# Side-chain swaps in a nanobody against a plasmid stabilisation protein

The surface this nanobody covers is made of the target's N-terminal tail and two helical stretches, where hydrophobic side chains lie beside acidic ones. The target is a plasmid stabilisation system protein from Alphaproteobacteria, or possibly one domain of it.

Target sequence: MIISGPAARDLDEILDYIAADNPAAAERVYKAIETAVQKLPQYPGLGRNGRHPETRELSVPGLPYLVVYHTSPDAVTILAVFHGARDLARALRERGQPG

Starting nanobody: QVQLQESGGGLVQAGGSLRLSCAASGRTYILSTMGWFRQAPGKEREFVAAINLKDGTTYDADSVKGRFAISRDNAKNTVYLQMNSLKPEDTAVYYCAALLGLTTSLAEEYYLYWGQGTQVTVSS

Here is the predicted structure of the unmutated complex.
């Protein structure tokens, strides 16, 4: 499994935001996201078809986070992590994700 | 946030040894792998060594294999680079870097957190 530079920055920004008010909640959110994405190498179809071509989207159980990923025969690549679905399509267009 | 601080650089004669340290602070629970890159003047930065913080697996560049050893002290959130049999071509700024999450790639582009660097100079 590979985590892209943009996705790594998304996670860092999410955790900074949460930790400003509640450091323990930031750790719990990280662990929940980590647990959810760890399943993807074995179950790459676990998410739904993404809005962007050749992407899939995994909802993090119990939390308002969406993980955007791509699968290939060799790897699962985490492309983005977003809060709430309404910003997903806009953020993907701004990054120019290749299909 | 995560901060990385290197120490242990300096001047050493060829054939000598140095030990570099990198201490991580802040949200260290998000780190999966820590390692070392180096950059000589006028050259591209290159991978040196890395260690997986959870299982202790180590990775070495061919140019340093057998001479450098990476290790960790998870209680101190610190990794070490033991550099033995140093050569003038090992002269560089050495940077500590860290990976977020479960990535298995050691490519430089996946390292999100970087130290400021420590100079190592090997004289002949």
């Amino acid at each position: 499994m590979i985590i892209s530079g943009p996705a790594a920055r998304d996670l860092d920004e999410i955790l900074d935001y949460i930790a400003a008010d509640n450091p323990a909640a930031a750790e719990r959110v990280y662990k929940a996201i980590e647990t959810a994405v760890q399943k993807l190498p074995q179950y790459p179809g676990l998410g739904r078809n993404g809005r962007h071509p050749e992407t899939r989207e995994l909802s993090v159980p119990g939390l308002p986070y969406l993980v955007v990923y791509h699968t290939s025969p060799d790897a699962v690549t985490i492309l983005a992590v977003f809060h709430g679905a309404r910003d997903l399509a806009r953020a993907l267009r701004e990054r120019g994700q290749p299909g | 946030q995560v901060q990385l601080q290197e120490s242990g650089g300096g001047l050493v004669q060829a054939g000598g040894s140095l030990r570099l340290s990198c201490a991580a602070s802040g949200r260290t629970y998000i780190l999966s792998t820590m390692g070392w890159f180096r950059q000589a003047p006028g050259k591209e930065r290159e991978f040196v060594a890395a260690i997986n913080l959870k299982d202790g697996t180590t990775y070495d560049a061919d140019s340093v294999k057998g001479r450098f050893a990476i290790s960790r002290d998870n209680a101190k959130n610190t990794v070490y680079l033991q550099m033995n049999s140093l050569k003038p071509e090992d002269t560089a700024v050495y940077y500590c870097a860290a990976l977020l999450g479960l990535t298995t790639s050691l490519a430089e582009e996946y390292y999100l957190y970087w130290g400021q660097g420590t100079q190592v100079t090997v004289s002949s």

Residues are numbered sequentially along each chain, without an antibody numbering scheme. Every structure and every change in binding here comes from computation, with nothing measured. Each step is compared with the baseline, the best design so far. Swaps always refer to the binder.

## Step 1: R27D + T104I

What happens with aspartate in CDR1 and isoleucine in CDR3?

Prediction: The variant falls far behind and is dropped. Binder Arg27 forms salt bridges with target Asp12 and Asp16, while binder Thr104 makes a backbone hydrogen bond with target Met1. After the swaps, no reliable complex emerges. Aspartate may be repelled by the acidic pair, but the isoleucine could also contribute.

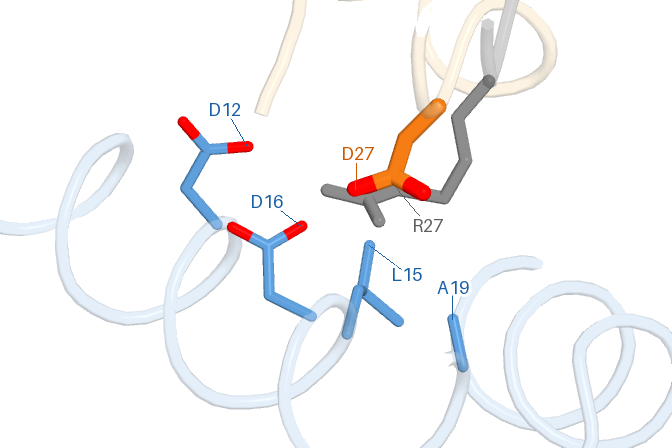
R27D near target Asp12, Leu15 and Asp16, with the old side chain gray, the new one orange and the target's residues blue. Dashes in these pictures mark polar contacts in a single prediction; the text goes by what most predictions agree on, which may be fewer bonds.

## Step 2: I30Y + Y110D

How does adding a tyrosine to CDR1 and removing one from CDR3 fare?

Prediction: This design is expected to bind more weakly, so the baseline stays. Binder Ile30 rests against target Tyr30, and its replacement also reaches Leu15 and hydrogen-bonds to Asp12. Meanwhile, binder Tyr110 covers target Ile2, Ile3 and Ser4, whereas aspartate only grazes Ile2. Either swap could be responsible.

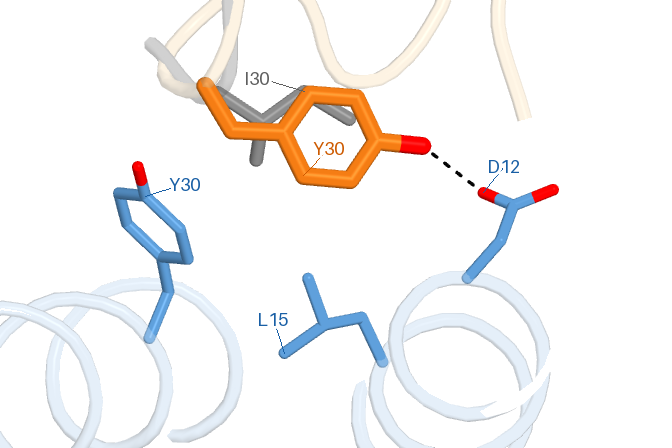
I30Y beside target Asp12, Leu15 and Tyr30.

## Step 3: R27N + L100F

What do a neutral amide in CDR1 and an aromatic ring in CDR3 do?

Prediction: The modelled interface improves, and both swaps enter the baseline. Binder Asn27 trades arginine's salt bridges for a hydrogen bond to target Asp16. Binder Phe100 keeps leucine's contacts with target Ala8 and Leu11 and adds Ile3 and Tyr30. Broader hydrophobic packing may help, though neither swap is tested alone.

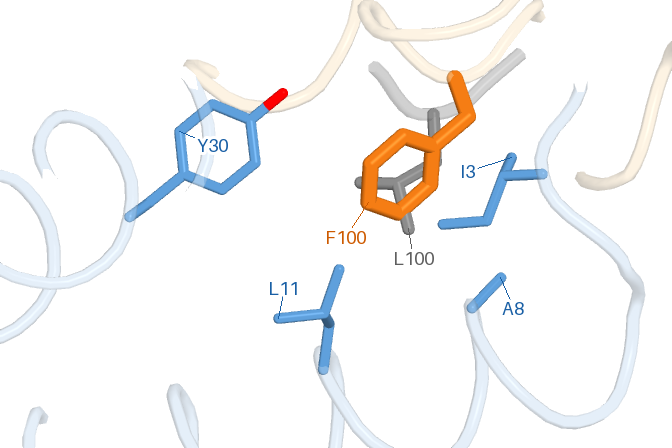
L100F among target Ile3, Ala8, Leu11 and Tyr30.

## Step 4: S32G + Y110N

What follows from smaller residues in CDR1 and CDR3?

Prediction: The pair comes out ahead and is carried forward. Binder position 32 has no consistent target contact before or after. Binder Tyr110, which by now packs only against target Ile2, gives way to an asparagine that just brushes it. Binder Leu102 picks up target Gln38, while binder Thr103 loses a hydrogen bond to target Ile3's backbone. These contacts leave the gain unexplained.

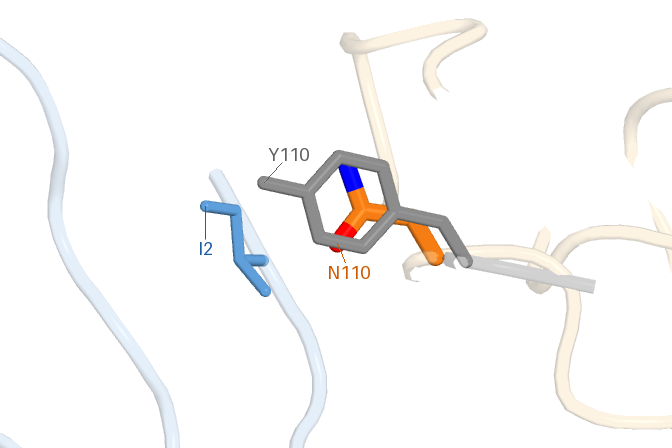
Y110N next to target Ile2.

## Step 5: F100P

How does proline compare with phenylalanine in CDR3?

Prediction: The nanobody is predicted to bind more tightly, and Pro100 joins the baseline. Of phenylalanine's partners, proline keeps only target Ile3. Binder Thr103 regains its hydrogen bond to that residue's backbone and packs against target Ile2. Binder Leu102 gains target Met1 and leaves Gln38, and binder Tyr113 loses its hydrogen bond to target Asp12. Proline restricts the backbone, so it may hold CDR3 in a shape that suits the tail.

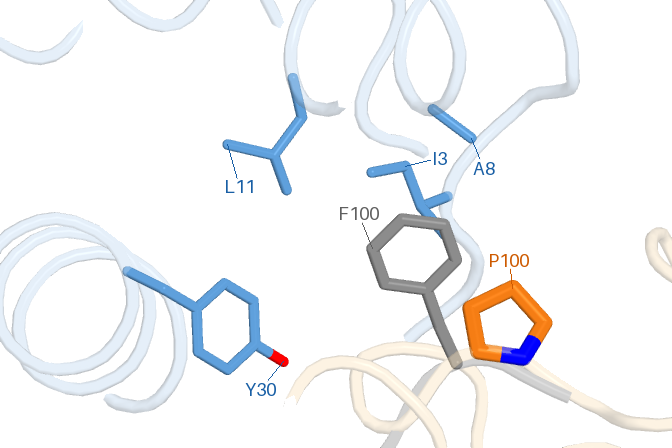
F100P with target Ile3, Ala8, Leu11 and Tyr30.

## Step 6: Y29W

What does a larger aromatic ring do at this CDR1 position?

Prediction: Tryptophan comes out behind and is not kept. It lies against target Leu15, Ala26, Glu27 and Tyr30, just as binder Tyr29 does. The contacts do not explain the loss, although the bulkier ring might fit less comfortably.

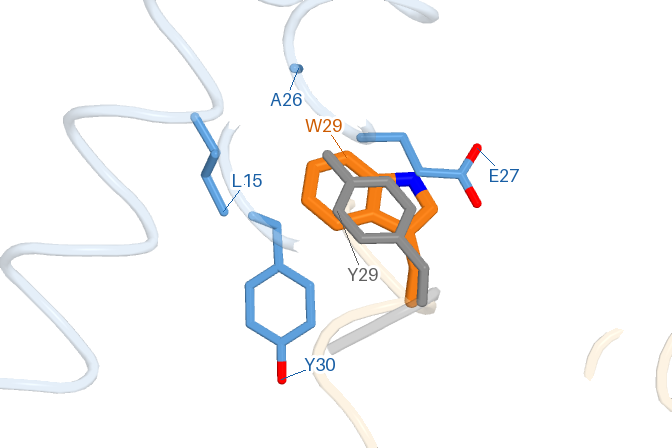
Y29W against target Leu15, Ala26, Glu27 and Tyr30.

## Step 7: G101N

What happens when a CDR3 glycine acquires a polar side chain?

Prediction: The modelled interface holds about level, and the baseline is unchanged. Binder Gly101 hardly reaches target Tyr30, whereas asparagine hydrogen-bonds to both Tyr30 and Glu34. Binder Asn27 gains target Leu15, and binder Tyr29 loses target Ala26. The new bonds may only repay the cost of taking polar groups out of water.

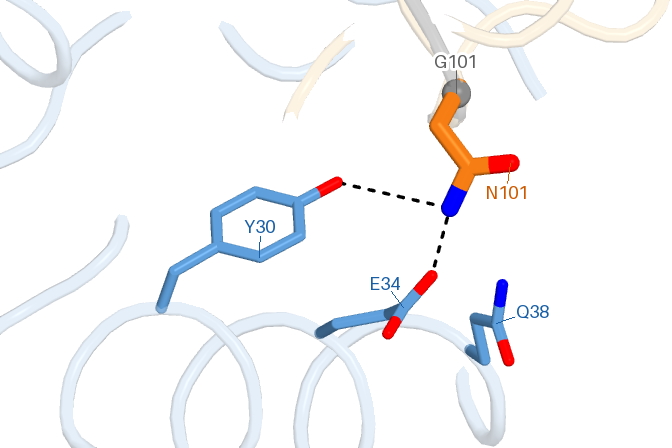
G101N near target Tyr30, Glu34 and Gln38.

## Step 8: L102Q

How does glutamine fare in place of this CDR3 leucine?

Prediction: The modelled interface deteriorates sharply, and leucine stays. Binder Leu102 nestles among target Met1, Ile3, Glu34 and Val37, bridging tail and helix. The glutamine variant has no dependable placement on the target. Its polar amide probably suits this largely hydrophobic site poorly.

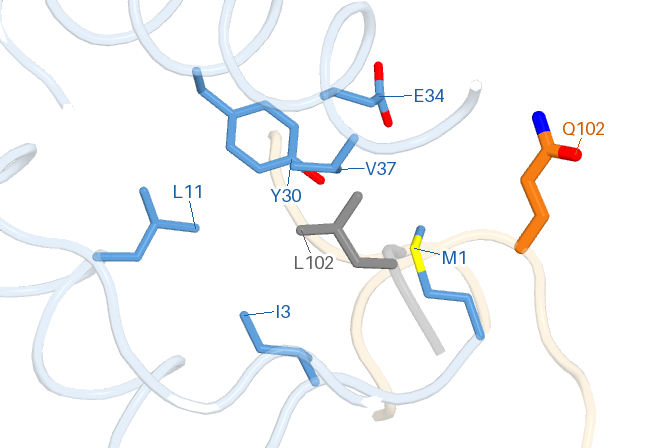
L102Q laid onto the earlier design's pose, with target Met1, Ile3, Glu34 and Val37.

## Step 9: I30Y

What does this CDR1 tyrosine do as a single swap?

Prediction: Binding is computed to be much weaker, so isoleucine remains. The new ring keeps isoleucine's contact with target Tyr30 and extends to Ala8 and Leu11, while binder Tyr29 loses target Ala26. Despite its wider reach, the ring may disturb how CDR1 sits.

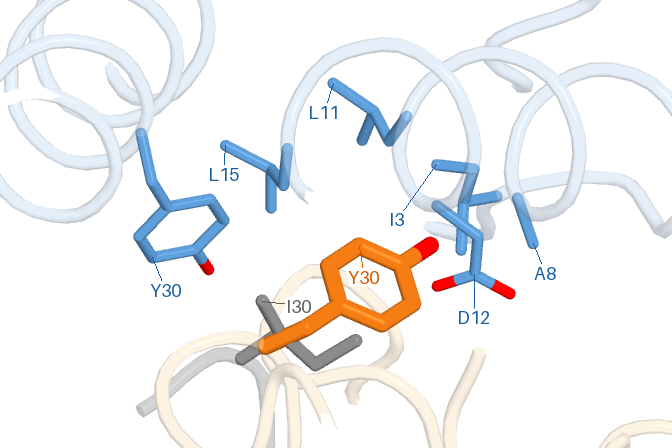
I30Y near target Ala8, Leu11 and Tyr30.

## Step 10: T104P

What is the effect of proline at this point in CDR3?

Prediction: The variant finishes far behind and is discarded. Binder Thr104 hydrogen-bonds to the backbone of target Met1, including through its own backbone. With proline, the complex cannot be modelled with confidence. Proline has neither a backbone NH nor a hydroxyl, so it plausibly breaks this attachment.

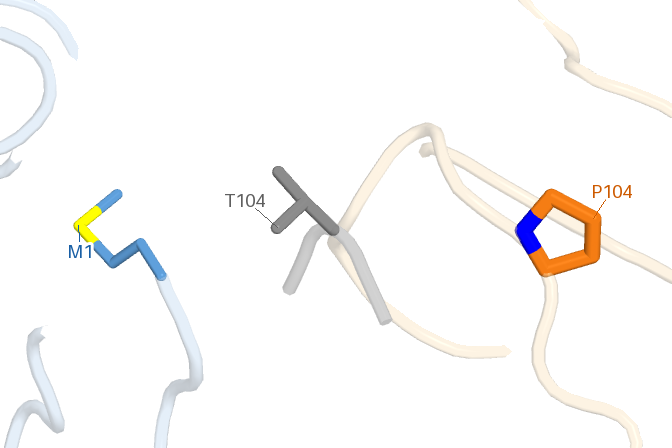
T104P laid onto the earlier design's pose, beside target Met1.

## Step 11: I30Y + Y113K

How does the CDR1 tyrosine fare alongside a CDR3 lysine?

Prediction: The pair is predicted to bind far more weakly and is dropped. The new tyrosine hydrogen-bonds to target Asp12 and packs against Leu15 and Tyr30. Binder Lys113 forms a salt bridge with Asp12, which Tyr113 only skims. However, binder Thr103 lets go of target Ile2 and Ile3, and binder Leu112 leaves target Gly5. Since I30Y also does badly alone, lysine need not be the cause.

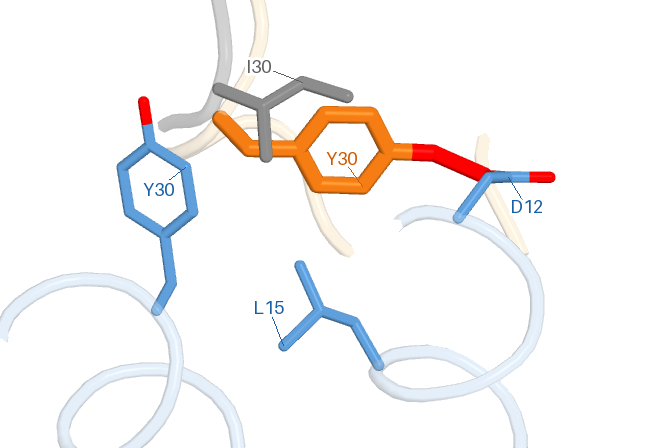
I30Y with target Asp12, Leu15 and Tyr30.

## Step 12: I30V + N110D

What do valine in CDR1 and aspartate in CDR3 change?

Prediction: The design comes out roughly even, leaving the baseline in place. Binder Val30 preserves isoleucine's packing against target Tyr30, and binder Asp110 rests on target Ile2, which asparagine only brushes. Both swaps stay close to the previous shape, which may be why they are tolerated together.

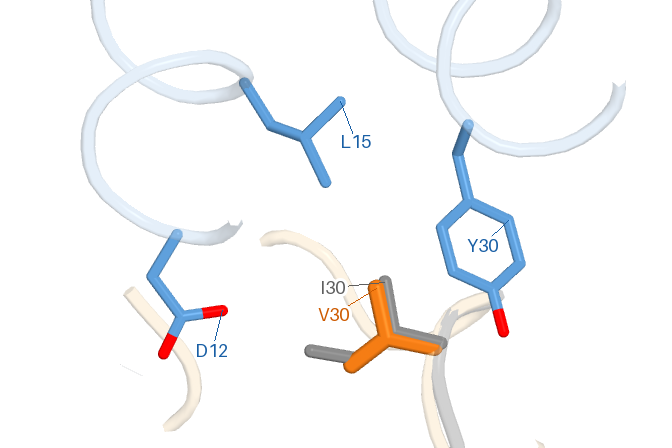
I30V beside target Asp12, Leu15 and Tyr30.

## Step 13: Y29H

How does histidine compare with this CDR1 tyrosine?

Prediction: The modelled interface deteriorates, and tyrosine is retained. Binder His29 keeps target Glu27 and Tyr30 but loses Leu15 and Ala26. Binder Asn27 gains target Leu15 and a hydrogen bond to Asp12's backbone, apparently too little to make up for a smaller, more polar ring.

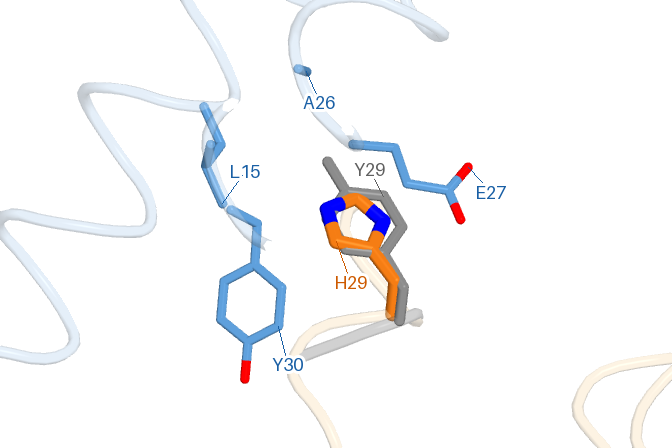
Y29H with target Leu15, Ala26, Glu27 and Tyr30.

## Step 14: S105P + Y113E

What comes of placing both proline and glutamate in CDR3?

Prediction: The design lands far behind and is set aside. Binder Ser105 only grazes target Met1, as binder Tyr113 does target Ala8 and Asp12, yet the variant yields no trustworthy complex. Proline could distort the loop beside Thr104, or glutamate could be repelled by Asp12. This step cannot separate the two.

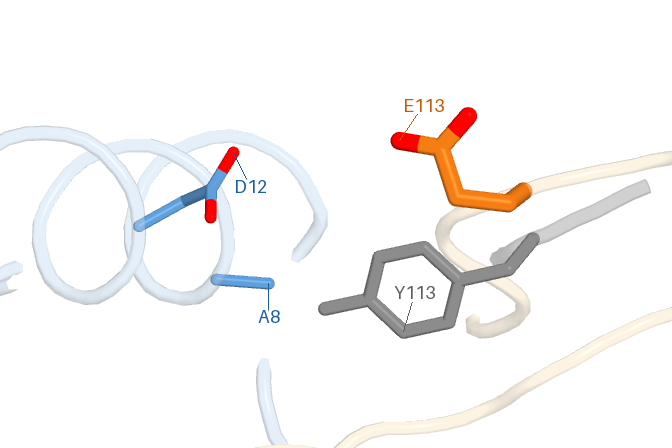
Y113E near target Ala8 and Asp12.

## Step 15: Y29F + I30F

What do neighbouring phenylalanines do in CDR1?

Prediction: Much weaker binding is expected, and neither swap is kept. Binder Phe29 retains all of tyrosine's packing partners, while binder Phe30 reaches beyond target Tyr30 to Ile3, Ala8 and Leu11. The result resembles step 9, suggesting trouble with a ring at binder position 30, though the missing hydroxyl at 29 may also matter.

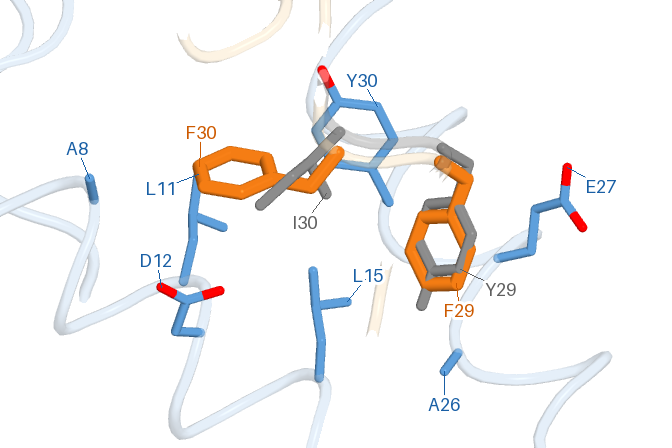
Y29F + I30F near target Ala8, Leu11, Leu15, Ala26, Glu27 and Tyr30.

## Step 16: Y29G

What happens with glycine at this CDR1 position?

Prediction: The modelled interface deteriorates severely, so the baseline stands. Glycine gives up tyrosine's packing against target Leu15, Ala26 and Glu27 and scarcely meets Tyr30. Binder Asn27 gains the same contacts as in step 13, but these probably cannot replace the ring.

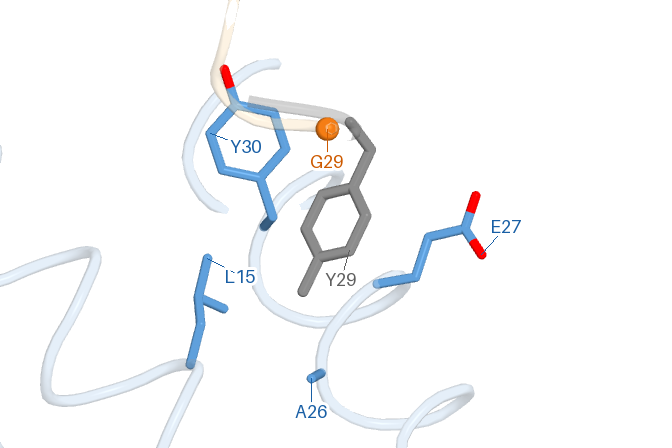
Y29G with target Leu15, Ala26, Glu27 and Tyr30.

## The resulting design

The best design overall is the baseline from step 5, carrying R27N + S32G + L100P + Y110N. It is predicted to bind far more tightly than the starting nanobody, and its interface is modelled with confidence.

Final nanobody: QVQLQESGGGLVQAGGSLRLSCAASGNTYILGTMGWFRQAPGKEREFVAAINLKDGTTYDADSVKGRFAISRDNAKNTVYLQMNSLKPEDTAVYYCAALPGLTTSLAEENYLYWGQGTQVTVSS

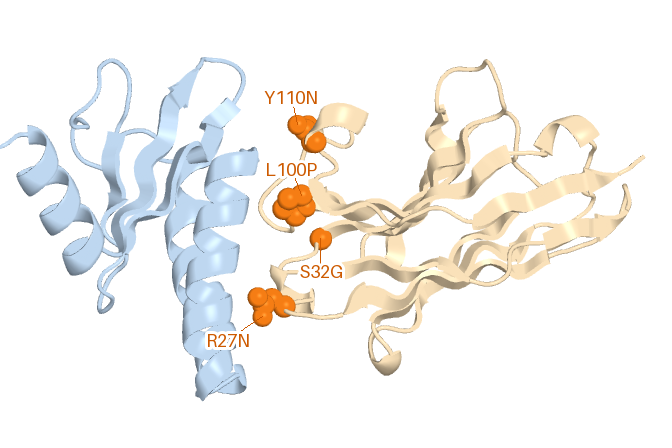
The whole final complex, with the target pale blue, the binder pale orange and side chains that differ from the start as orange spheres.

## What this target wants from a binder

At the target's tail, the predictions favor a close-fitting CDR3. Binder Leu102 supplies a hydrophobic side chain among target Met1, Ile3 and Val37, while binder Thr103 and Thr104 hydrogen-bond to the tail's backbone. At binder position 100, proline is preferred to phenylalanine despite touching less of the target.

On the helices, they favor tyrosine at binder position 29 and a compact aliphatic residue at 30, both against target Tyr30. Neutral asparagine at binder position 27 is a workable partner for target Asp16.

The predictions argue against glutamine at binder position 102, proline at 104, aromatic rings at 30, and tryptophan, histidine or glycine at 29. Acidic residues facing target Asp12 and Asp16 are also suspect, though tried only in paired swaps. Extra contacts alone do not reliably bring tighter predicted binding.